Q: The target is a DUF86 domain-containing protein from Meiothermus: MRHPTPPNPHLQKRVYLEQMQEAARRVLRYTAGMKLADFAADLRTQDAVRHNLHRLGTMAAAMHPSLREELPELDWRSILDLPDLVSHLHFGIQDEILWDLIRRTLPYWLVVLEEALEQSV

The starting binder is a nanobody, numbered sequentially along its chain: QVQLVESGGGLVQPGGSLRLSCAASGFTLDKYDMIWVRQAPGKGPEWIAYIILSYPYIRDDSTKGRFTISRDNAKNTLYLQMTSLKPEDTALYYCARVNRSTNEIDYRGPGTQVTVSS

Structure prediction before any mutation:
């Protein structure tokens, strides 16, 4: 039986960054053209947003910490907290907090991810 | 015993700045969701700033980008930095811990008075 080829660390890093990029792009695409009131009234979109924010965090967590350290421009602590954040959001304020993340924070993370993927192996 | 003690309030002129502190004891601050609440005389309590896990959030309508929430885990202390203060910011300010299961305040401090007046 052949031994599996060890993963290329740089290819493994790229795969996780691509998954993170796709999750972030989906959130921005799903909420494009909305206002907070639209988002607050759209439970299906809220569920899809929570799912992809959760994926963003779990993909970051699956990446070896040393690979995360190679991209210090990204706010890894905040990203790694996403699965817990979307699970712990309080009734009555969760729409506001998710919306703030989508509008103010996530676009910046996506820019950093896209630049890293353009420059990586 | 859980305790929250606020400080840093006082009388300040319009346009001034204050930094409020909330010293926590009996629990580790960074393990809980924390809020700043203000209550002006004759008005209901207003939730103005949150830290949920590592995510800070300020309600723009009430503060118009003038307030910042942060914490210092080494000192087990929560902060509210206030700038460009206005007379309508006059209130009792207190920090509170939120029970994640009930979405209710389970502990609060006695508060610190902020008075903005010429």
């Amino acid at each position: 039986m052949r031994h599996p080829t060890p993963p290329n660390p740089h290819l493994q890093k790229r795969v996780y960054l691509e998954q993170m990029q796709e999750a972030a792009r989906r959130v921005l695409r799903y909420t494009a053209g909305m206002k907070l009131a639209d988002f607050a009234a759209d439970l299906r979109t809220q569920d899809a947003v929570r799912h992809n924010l959760h994926r963003l965090g779990t993909m970051a967590a699956a990446m070896h910490p040393s690979l995360r350290e190679e991209l210090p421009e990204l706010d890894w602590r905040s990203i790694l907290d996403l699965p817990d954040l979307v699970s712990h959001l309080h009734f009555g304020i969760q729409d506001e907090i998710l919306w703030d993340l989508i509008r103010r924070t996530l676009p910046y993370w996506l820019v950093v991810l896209e630049e890293a993927l353009e420059q990586s192996v | 015993q859980v305790q929250l003690v606020e400080s840093g309030g006082g009388l300040v002129q319009p346009g001034g700045s204050l930094r409020l502190s909330c010293a926590a004891s009996g629990f580790t601050l960074d393990k809980y969701d924390m809020i700043w609440v203000r209550q002006a005389p004759g008005k209901g309590p207003e939730w103005i700033a949150y830290i949920i896990l590592s995510y800070p959030y300020i309600r723009d309508d009430s503060t118009k980008g003038r307030f910042t929430i942060s914490r210092d885990n080494a000192k087990n202390t929560l902060y509210l930095q206030m700038t460009s203060l206005k007379p309508e910011d006059t209130a009792l300010y207190y920090c509170a811990r939120v029970n994640r299961s009930t979405n209710e305040i389970d502990y609060r401090g006695p508060g610190t008075q902020v008075t903005v007046s010429s």

A: All structures and binding outcomes here are computed predictions, not measurements.

Q: Briefly, what does the binder edit R59L do to binding?

A: It is predicted to impair it greatly. R59, in the binder's CDR2 loop, forms a salt bridge with target E96. Leucine has no charge to offer that glutamate, and the candidate finds no reliable pose, which suggests the pairing matters. The parent sequence stays.

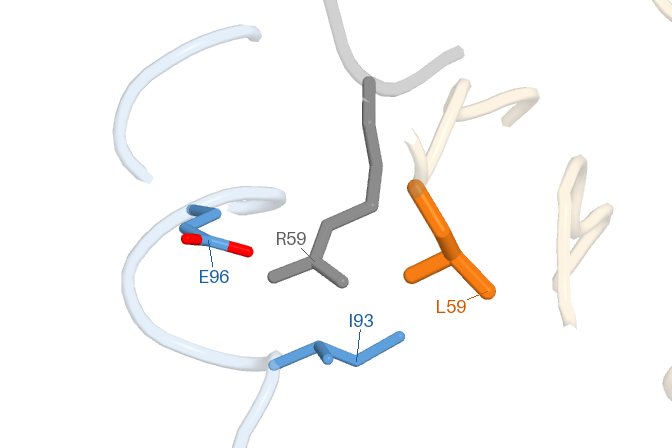
R59L beside target I93 and E96, with the old side chain gray, the new one orange and target residues blue. The close-ups each come from a single predicted structure, whose polar contacts are dashed; the discussion ignores those that don't recur across predictions.

Q: In which direction does Y55M push binding?

A: Sharply downward, in the prediction. Binder Y55, also in CDR2, rests against target L85, I97 and L101 and hydrogen-bonds to D100 and the L101 backbone. Methionine lacks the ring and hydroxyl that this pose seems to depend on, and no convincing complex emerges. The edit is dropped.

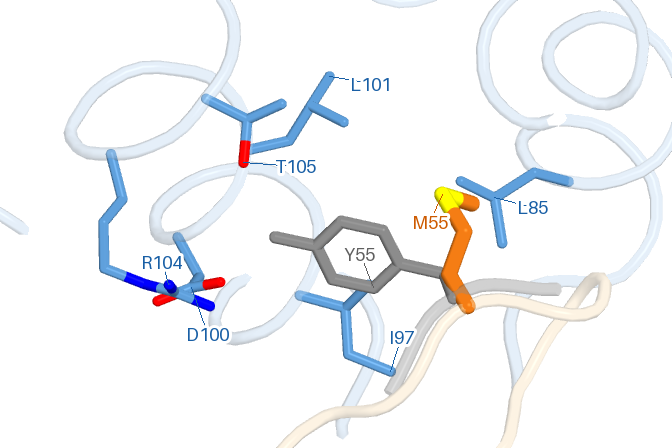
Y55M laid onto the parent's pose, near target L85, I97, D100 and L101.

Q: Would Y57F help or hurt the interaction?

A: It is expected to help. Binder Y57 hydrogen-bonds to target E96 and lies against E96, I97 and D100. Phenylalanine gives up the bond but keeps the packing, and both it and binder R59 now reach target I93. The ring appears to be the useful part on this partly nonpolar surface. Y57F joins the parent sequence.

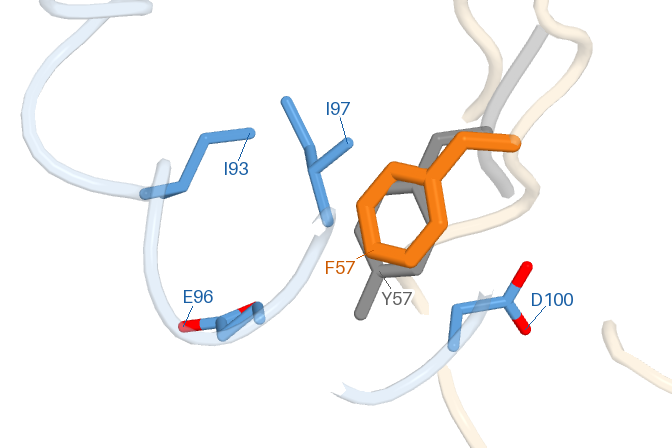
Y57F with target I93, E96, I97 and D100.

Q: Claim: Y50F+Y55M+I58H binds better than the parent sequence. Agree or disagree?

A: Agree, it is predicted to bind far better, in a shifted pose. Binder position 50 keeps target F91 and trades I93 for I97. Position 55 leaves target I97, D100, L101 and T105 for S78 and W109. Position 58, previously without a steady contact, hydrogen-bonds through its backbone to target D100.

Binder framework residue W47 also gains target I93 and E96, while binder L53, F57 and R59 lose some packing. No single edit can take the credit, but Y55M alone fares badly in the starting sequence, so its context evidently matters. All three edits enter the parent sequence.

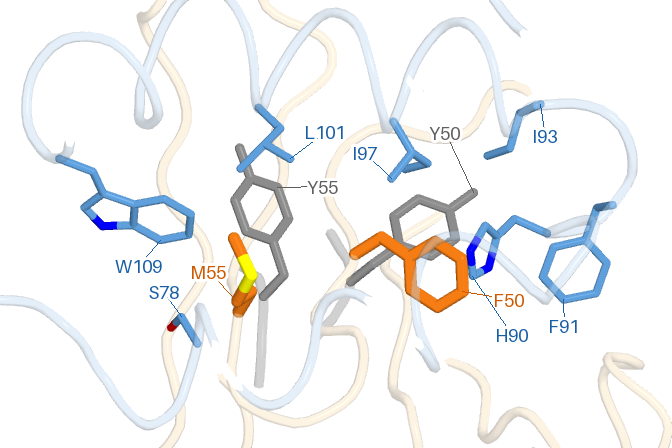
Y55M and Y50F with target S78, F91, I93, I97 and W109.

Q: With I35L+F57Y+R59H, would the binder hold the target more firmly?

A: No, much less firmly, as modelled, and no pose is trustworthy. In the parent, binder I35 only grazes target F91, F57 covers target L85, I97, D100 and L101, and R59 pairs with target E96. The restored hydroxyl and the mostly neutral histidine are both plausible causes. None of the edits is kept.

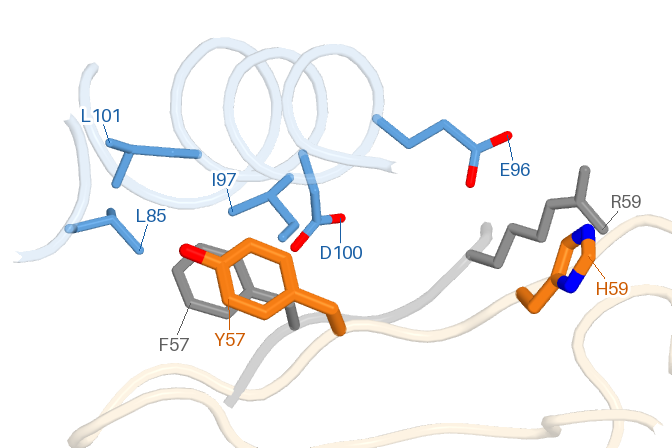
F57Y and R59H with target L85, E96, I97, D100 and L101.

Q: If we swap in D30S+M55Y+H58I, does the binder hold on any differently?

A: Yes, it loses much of its predicted hold. The pose shifts: binder position 55 abandons target S78 and W109 for I97, D100 and L101, position 58 loses its bond to target D100, and W47 lets go of target I93 and E96. Binder position 30 has no steady contact either way. This resembles a return to the earlier, less favored arrangement, and the parent sequence stands.

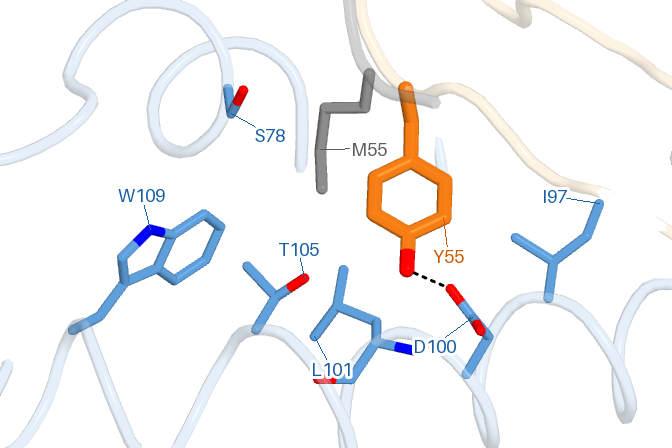
M55Y with target S78, I97, D100, L101 and W109.

Q: Briefly, M55Q and binding?

A: The prediction is a severe impairment, with no dependable pose. Glutamine is about as long as methionine, but its polar amide is probably a poor substitute for the sulfur-containing tip against target S78 and W109. Binder M55 stays.

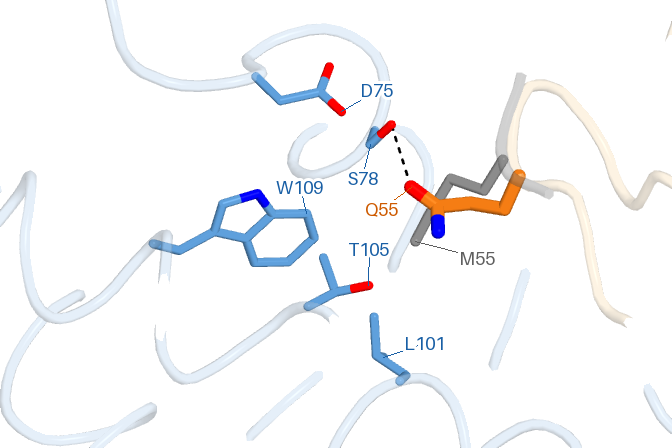
M55Q with target S78, L101 and W109.

Q: In which direction does F57R push binding?

A: Steeply downward, by the prediction, and the candidate cannot be placed with confidence. Arginine could in principle pair with target D100, but binder F57 also covers target L85, I97 and L101, where burying a charge is likely costly. The edit is rejected.

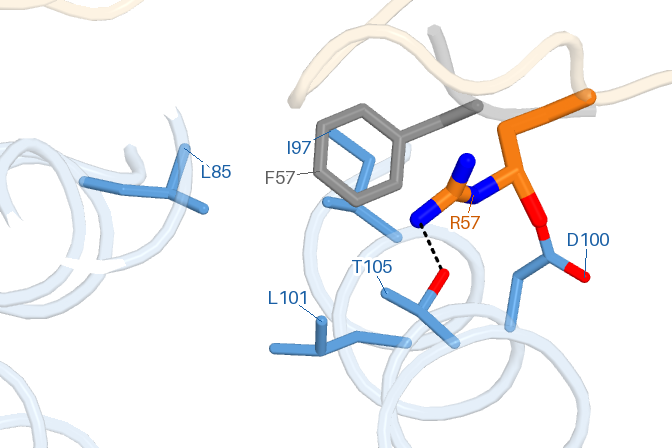
F57R with target L85, I97, D100 and L101.

Q: Would F57I help or hurt?

A: It is expected to hurt badly. Isoleucine keeps target I97 and D100 but misses L85 and L101. Binder H58 gains target R104, but other packing goes, including binder M55 against target W109. Being hydrophobic seems insufficient without the ring's reach, so F57 remains.

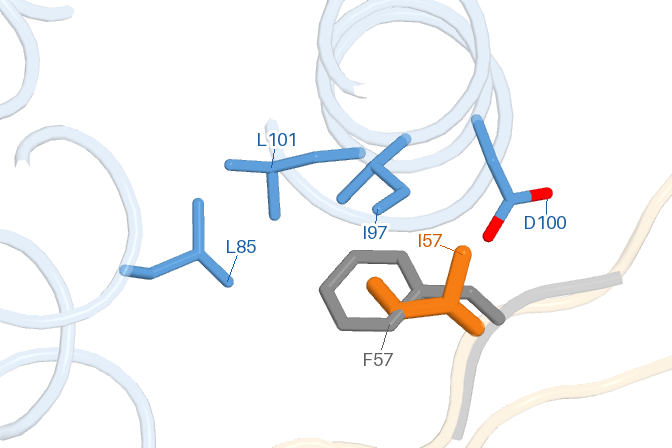
F57I with target L85, I97, D100 and L101.

Q: Claim: M55L+H58I+N103G beats the parent sequence. Agree or disagree?

A: Disagree; its modelled binding is far worse. Binder L55 still meets target S78 and W109, and I58 keeps the backbone bond to target D100. In CDR3, position 103 exchanges packing against target H88 for a backbone bond to F91. Binder D60 loses its salt bridge to target R104, though also an unfavorable approach to D100. These contacts hardly explain so large a drop. The candidate is set aside.

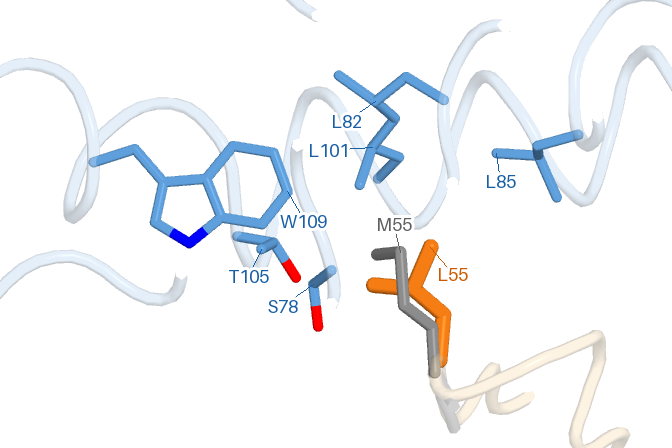
M55L with target S78, L101 and W109.

Q: Would I35L+F50Y+I52V give a firmer hold?

A: No, a less firm one is predicted. Binder L35 settles against target F91 and Y50 adds a hydrogen bond to target H90. However, the shorter V52 loses target I97 while keeping L85 and H90, binder H58 loses target D100, and binder I105 loses target F91. The losses apparently outweigh the gains, and the parent sequence is unchanged.

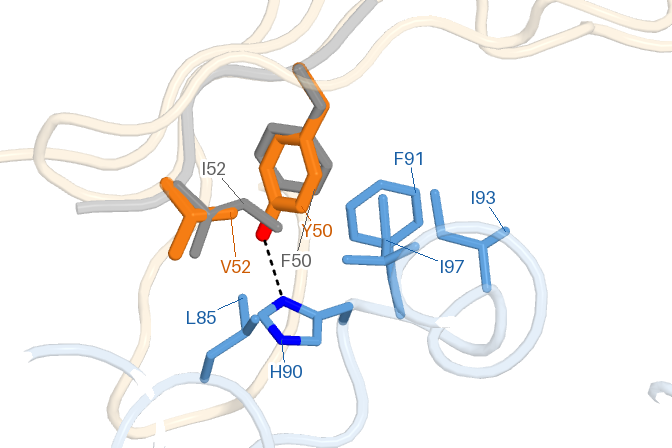
F50Y and I52V with target L85, H90, F91 and I97.

Q: If we swap in I105D, does the hold change?

A: Yes, the modelled hold weakens. Binder I105, in CDR3, leans on target loop residue F91, whereas aspartate makes no lasting contact. A short, charged side chain presumably prefers water to that aromatic ring. I105 is retained.

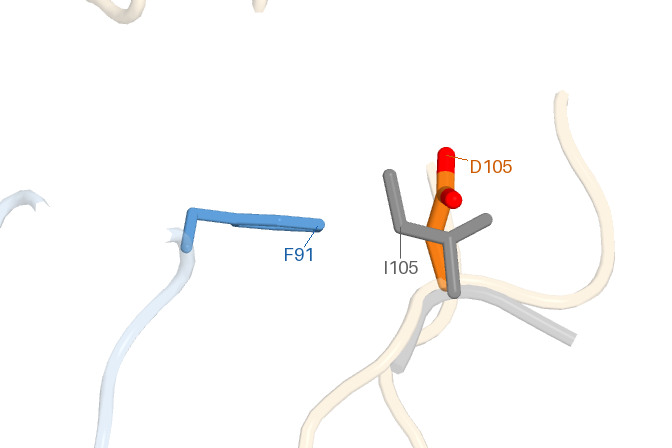
I105D with target F91.

Q: Briefly, F50Y+M55Y+P56A and binding?

A: Predicted binding suffers heavily. Binder Y50 adds target I93, and Y55 adds target L85, L101 and a bond to the S78 backbone. A56 loses proline's faint touch on target D100. Elsewhere, binder W47 and I52 come off target I97, and H58 loses its bond to target D100. Bulkier side chains or a more flexible loop may unsettle the neighbors, but the causes cannot be separated. Nothing carries forward.

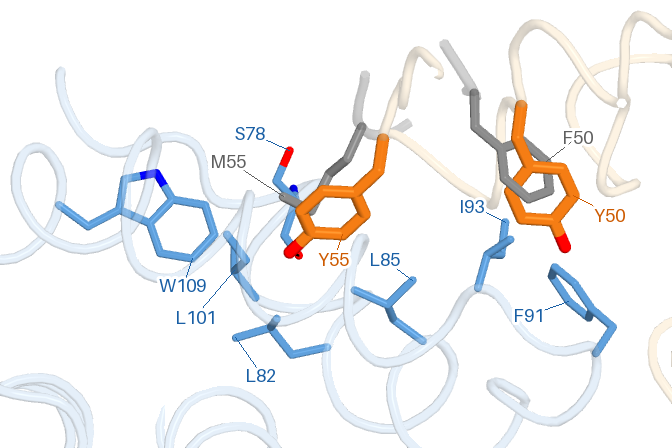
M55Y and F50Y with target S78, L85, F91, I93, L101 and W109.

Q: In which direction does M55L alone push binding?

A: Downward, as computed. Leucine touches target S78 and W109 just as methionine does, while binder D61 loses target L36. The contacts say little more, though a branched side chain may fit less comfortably than a flexible, unbranched one. The parent sequence keeps M55.

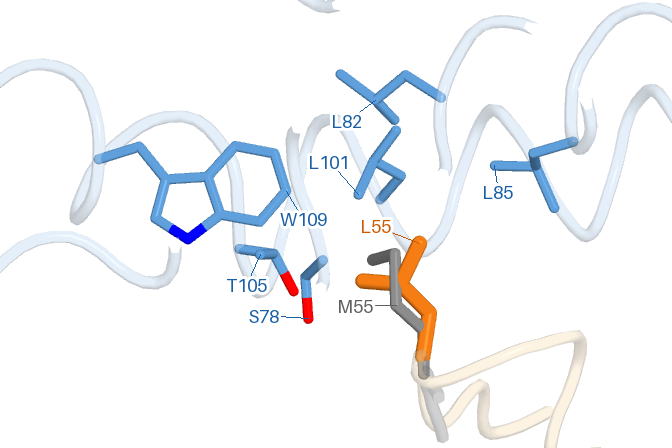
M55L with target S78, L82, L85 and W109.

Q: Would N103D help or hurt?

A: Neither, really, according to the prediction. Binder N103 sits against target H88; aspartate instead contacts H90 and hydrogen-bonds to the target backbone at H90 and F91. The new bonds may only repay the cost of drawing a charge out of water. The edit is not adopted.

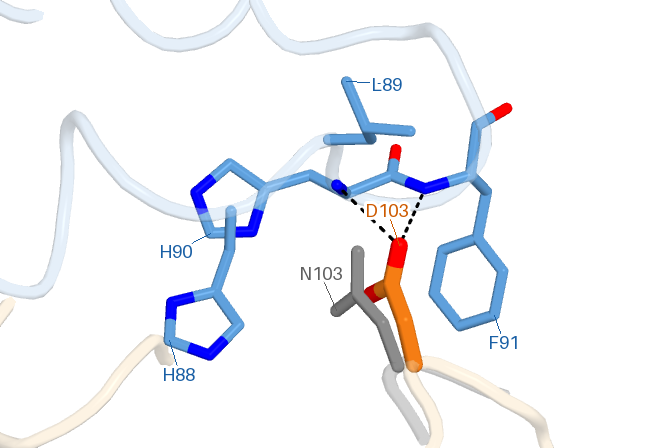
N103D with target H88, L89, H90 and F91.

Q: Claim: I35L+L53V+F57Q is a better binder than the parent sequence. Agree or disagree?

A: Disagree; it is predicted to bind far worse and has no credible pose. In the parent, binder I35 skims target F91 and L53 rests on target D81. Replacing the ring of binder F57 with a polar amide is the likeliest problem, given the other results there, but it is not isolated here. The candidate is discarded.

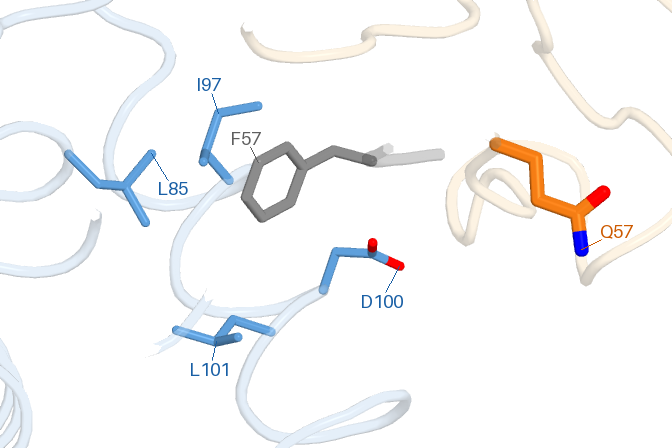
F57Q laid onto the parent's pose, near target L85, I97, D100 and L101.

Q: With I52Y+M55N+R100T, would the binder grip more firmly?

A: No, the expected grip is much weaker, and the placement is uncertain. Tyrosine may crowd the space binder I52 fills against target L85, H90 and I97, while asparagine offers target W109 a shorter, more polar partner than methionine. Binder R100 only brushes target H88 to begin with. The parent sequence stays.

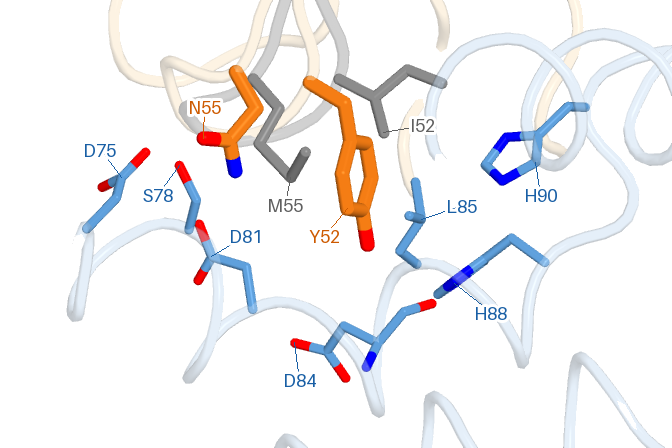
I52Y and M55N laid onto the parent's pose, near target S78, D81, L85 and H90.

Q: If we swap in Y32H+M55L+H58I, does the binder hold on differently?

A: Yes, its predicted hold falls a long way. Binder position 32 has no stable contact before or after. L55 keeps target S78 but loses W109, I58 loses the bond to target D100, and binder W47 separates from target I93 and E96. The drop exceeds that of M55L alone, so the accompanying edits probably add to it. None is kept.

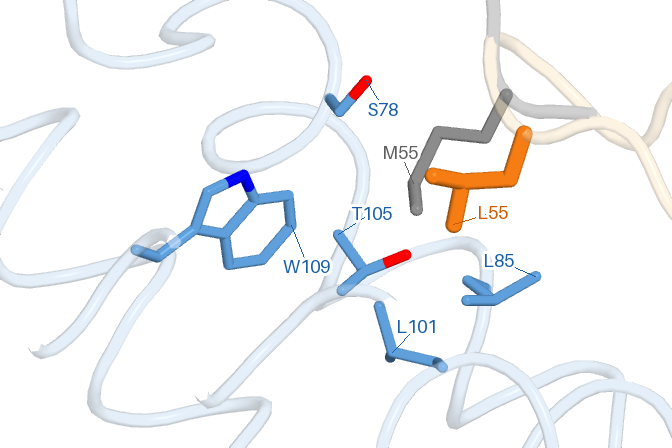
M55L with target S78, L85, L101 and W109.

Q: Briefly, M55F and binding?

A: It is predicted to impair it greatly. Phenylalanine keeps target S78 and W109 and adds D81, L82, L85 and L101, and binder L53 and S54 gain contacts too. Yet binder W47 comes off target I97, H58 loses its bond to target D100, and D60 no longer packs against target R104. The ring seems to fit locally at the expense of the wider interface, and the edit is dropped.

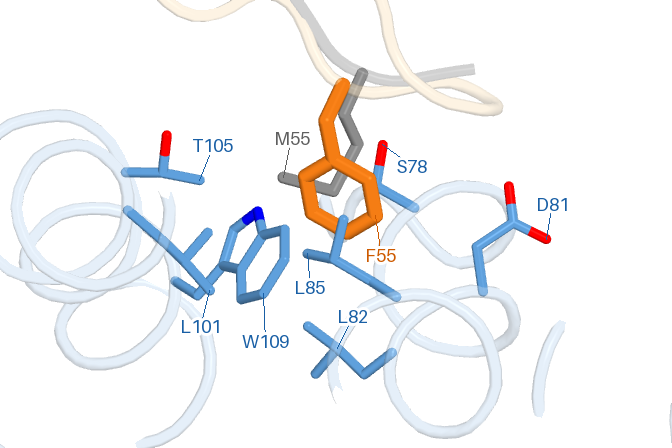
M55F with target S78, D81, L82, L85, L101 and W109.

Q: Which candidate is best overall?

A: The one carrying Y50F+Y55M+Y57F+I58H, which has a confidently modelled interface and far better predicted binding than the start: QVQLVESGGGLVQPGGSLRLSCAASGFTLDKYDMIWVRQAPGKGPEWIAFIILSMPFHRDDSTKGRFTISRDNAKNTLYLQMTSLKPEDTALYYCARVNRSTNEIDYRGPGTQVTVSS

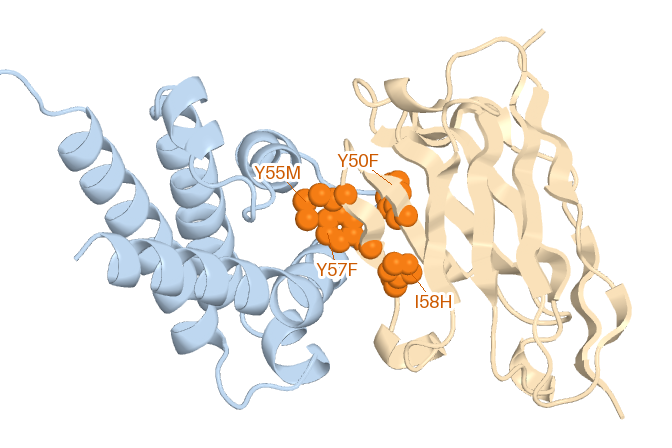
The whole final complex, with the target pale blue, the binder pale orange and side chains that differ from the start as orange spheres.

Q: What does this target want from a binder?

A: The predictions favor a largely hydrophobic CDR2 laid across the target's helices. Binder position 57 does best with phenylalanine over target L85, I97 and L101, with I52 sharing that patch. In the final pose, position 55 does best with flexible methionine against target S78 and W109. Binder F50 and I105 give target F91 nonpolar company.

Around that core, they favor binder R59 and W47 meeting target E96, S54 bonding to target D81, and D60 pairing with target R104. The backbone bond from binder H58 to target D100 disappears in several poorer candidates, though histidine's own contribution is never isolated. Binder position 103 accepts asparagine or aspartate.

They disfavor losing the charge at binder position 59, adding one at 57 or 105, removing the ring at 57, and placing polar, branched or aromatic side chains at 55 in this pose. Extra contacts at one position tend not to raise predicted binding when they come with losses across the rest of the interface.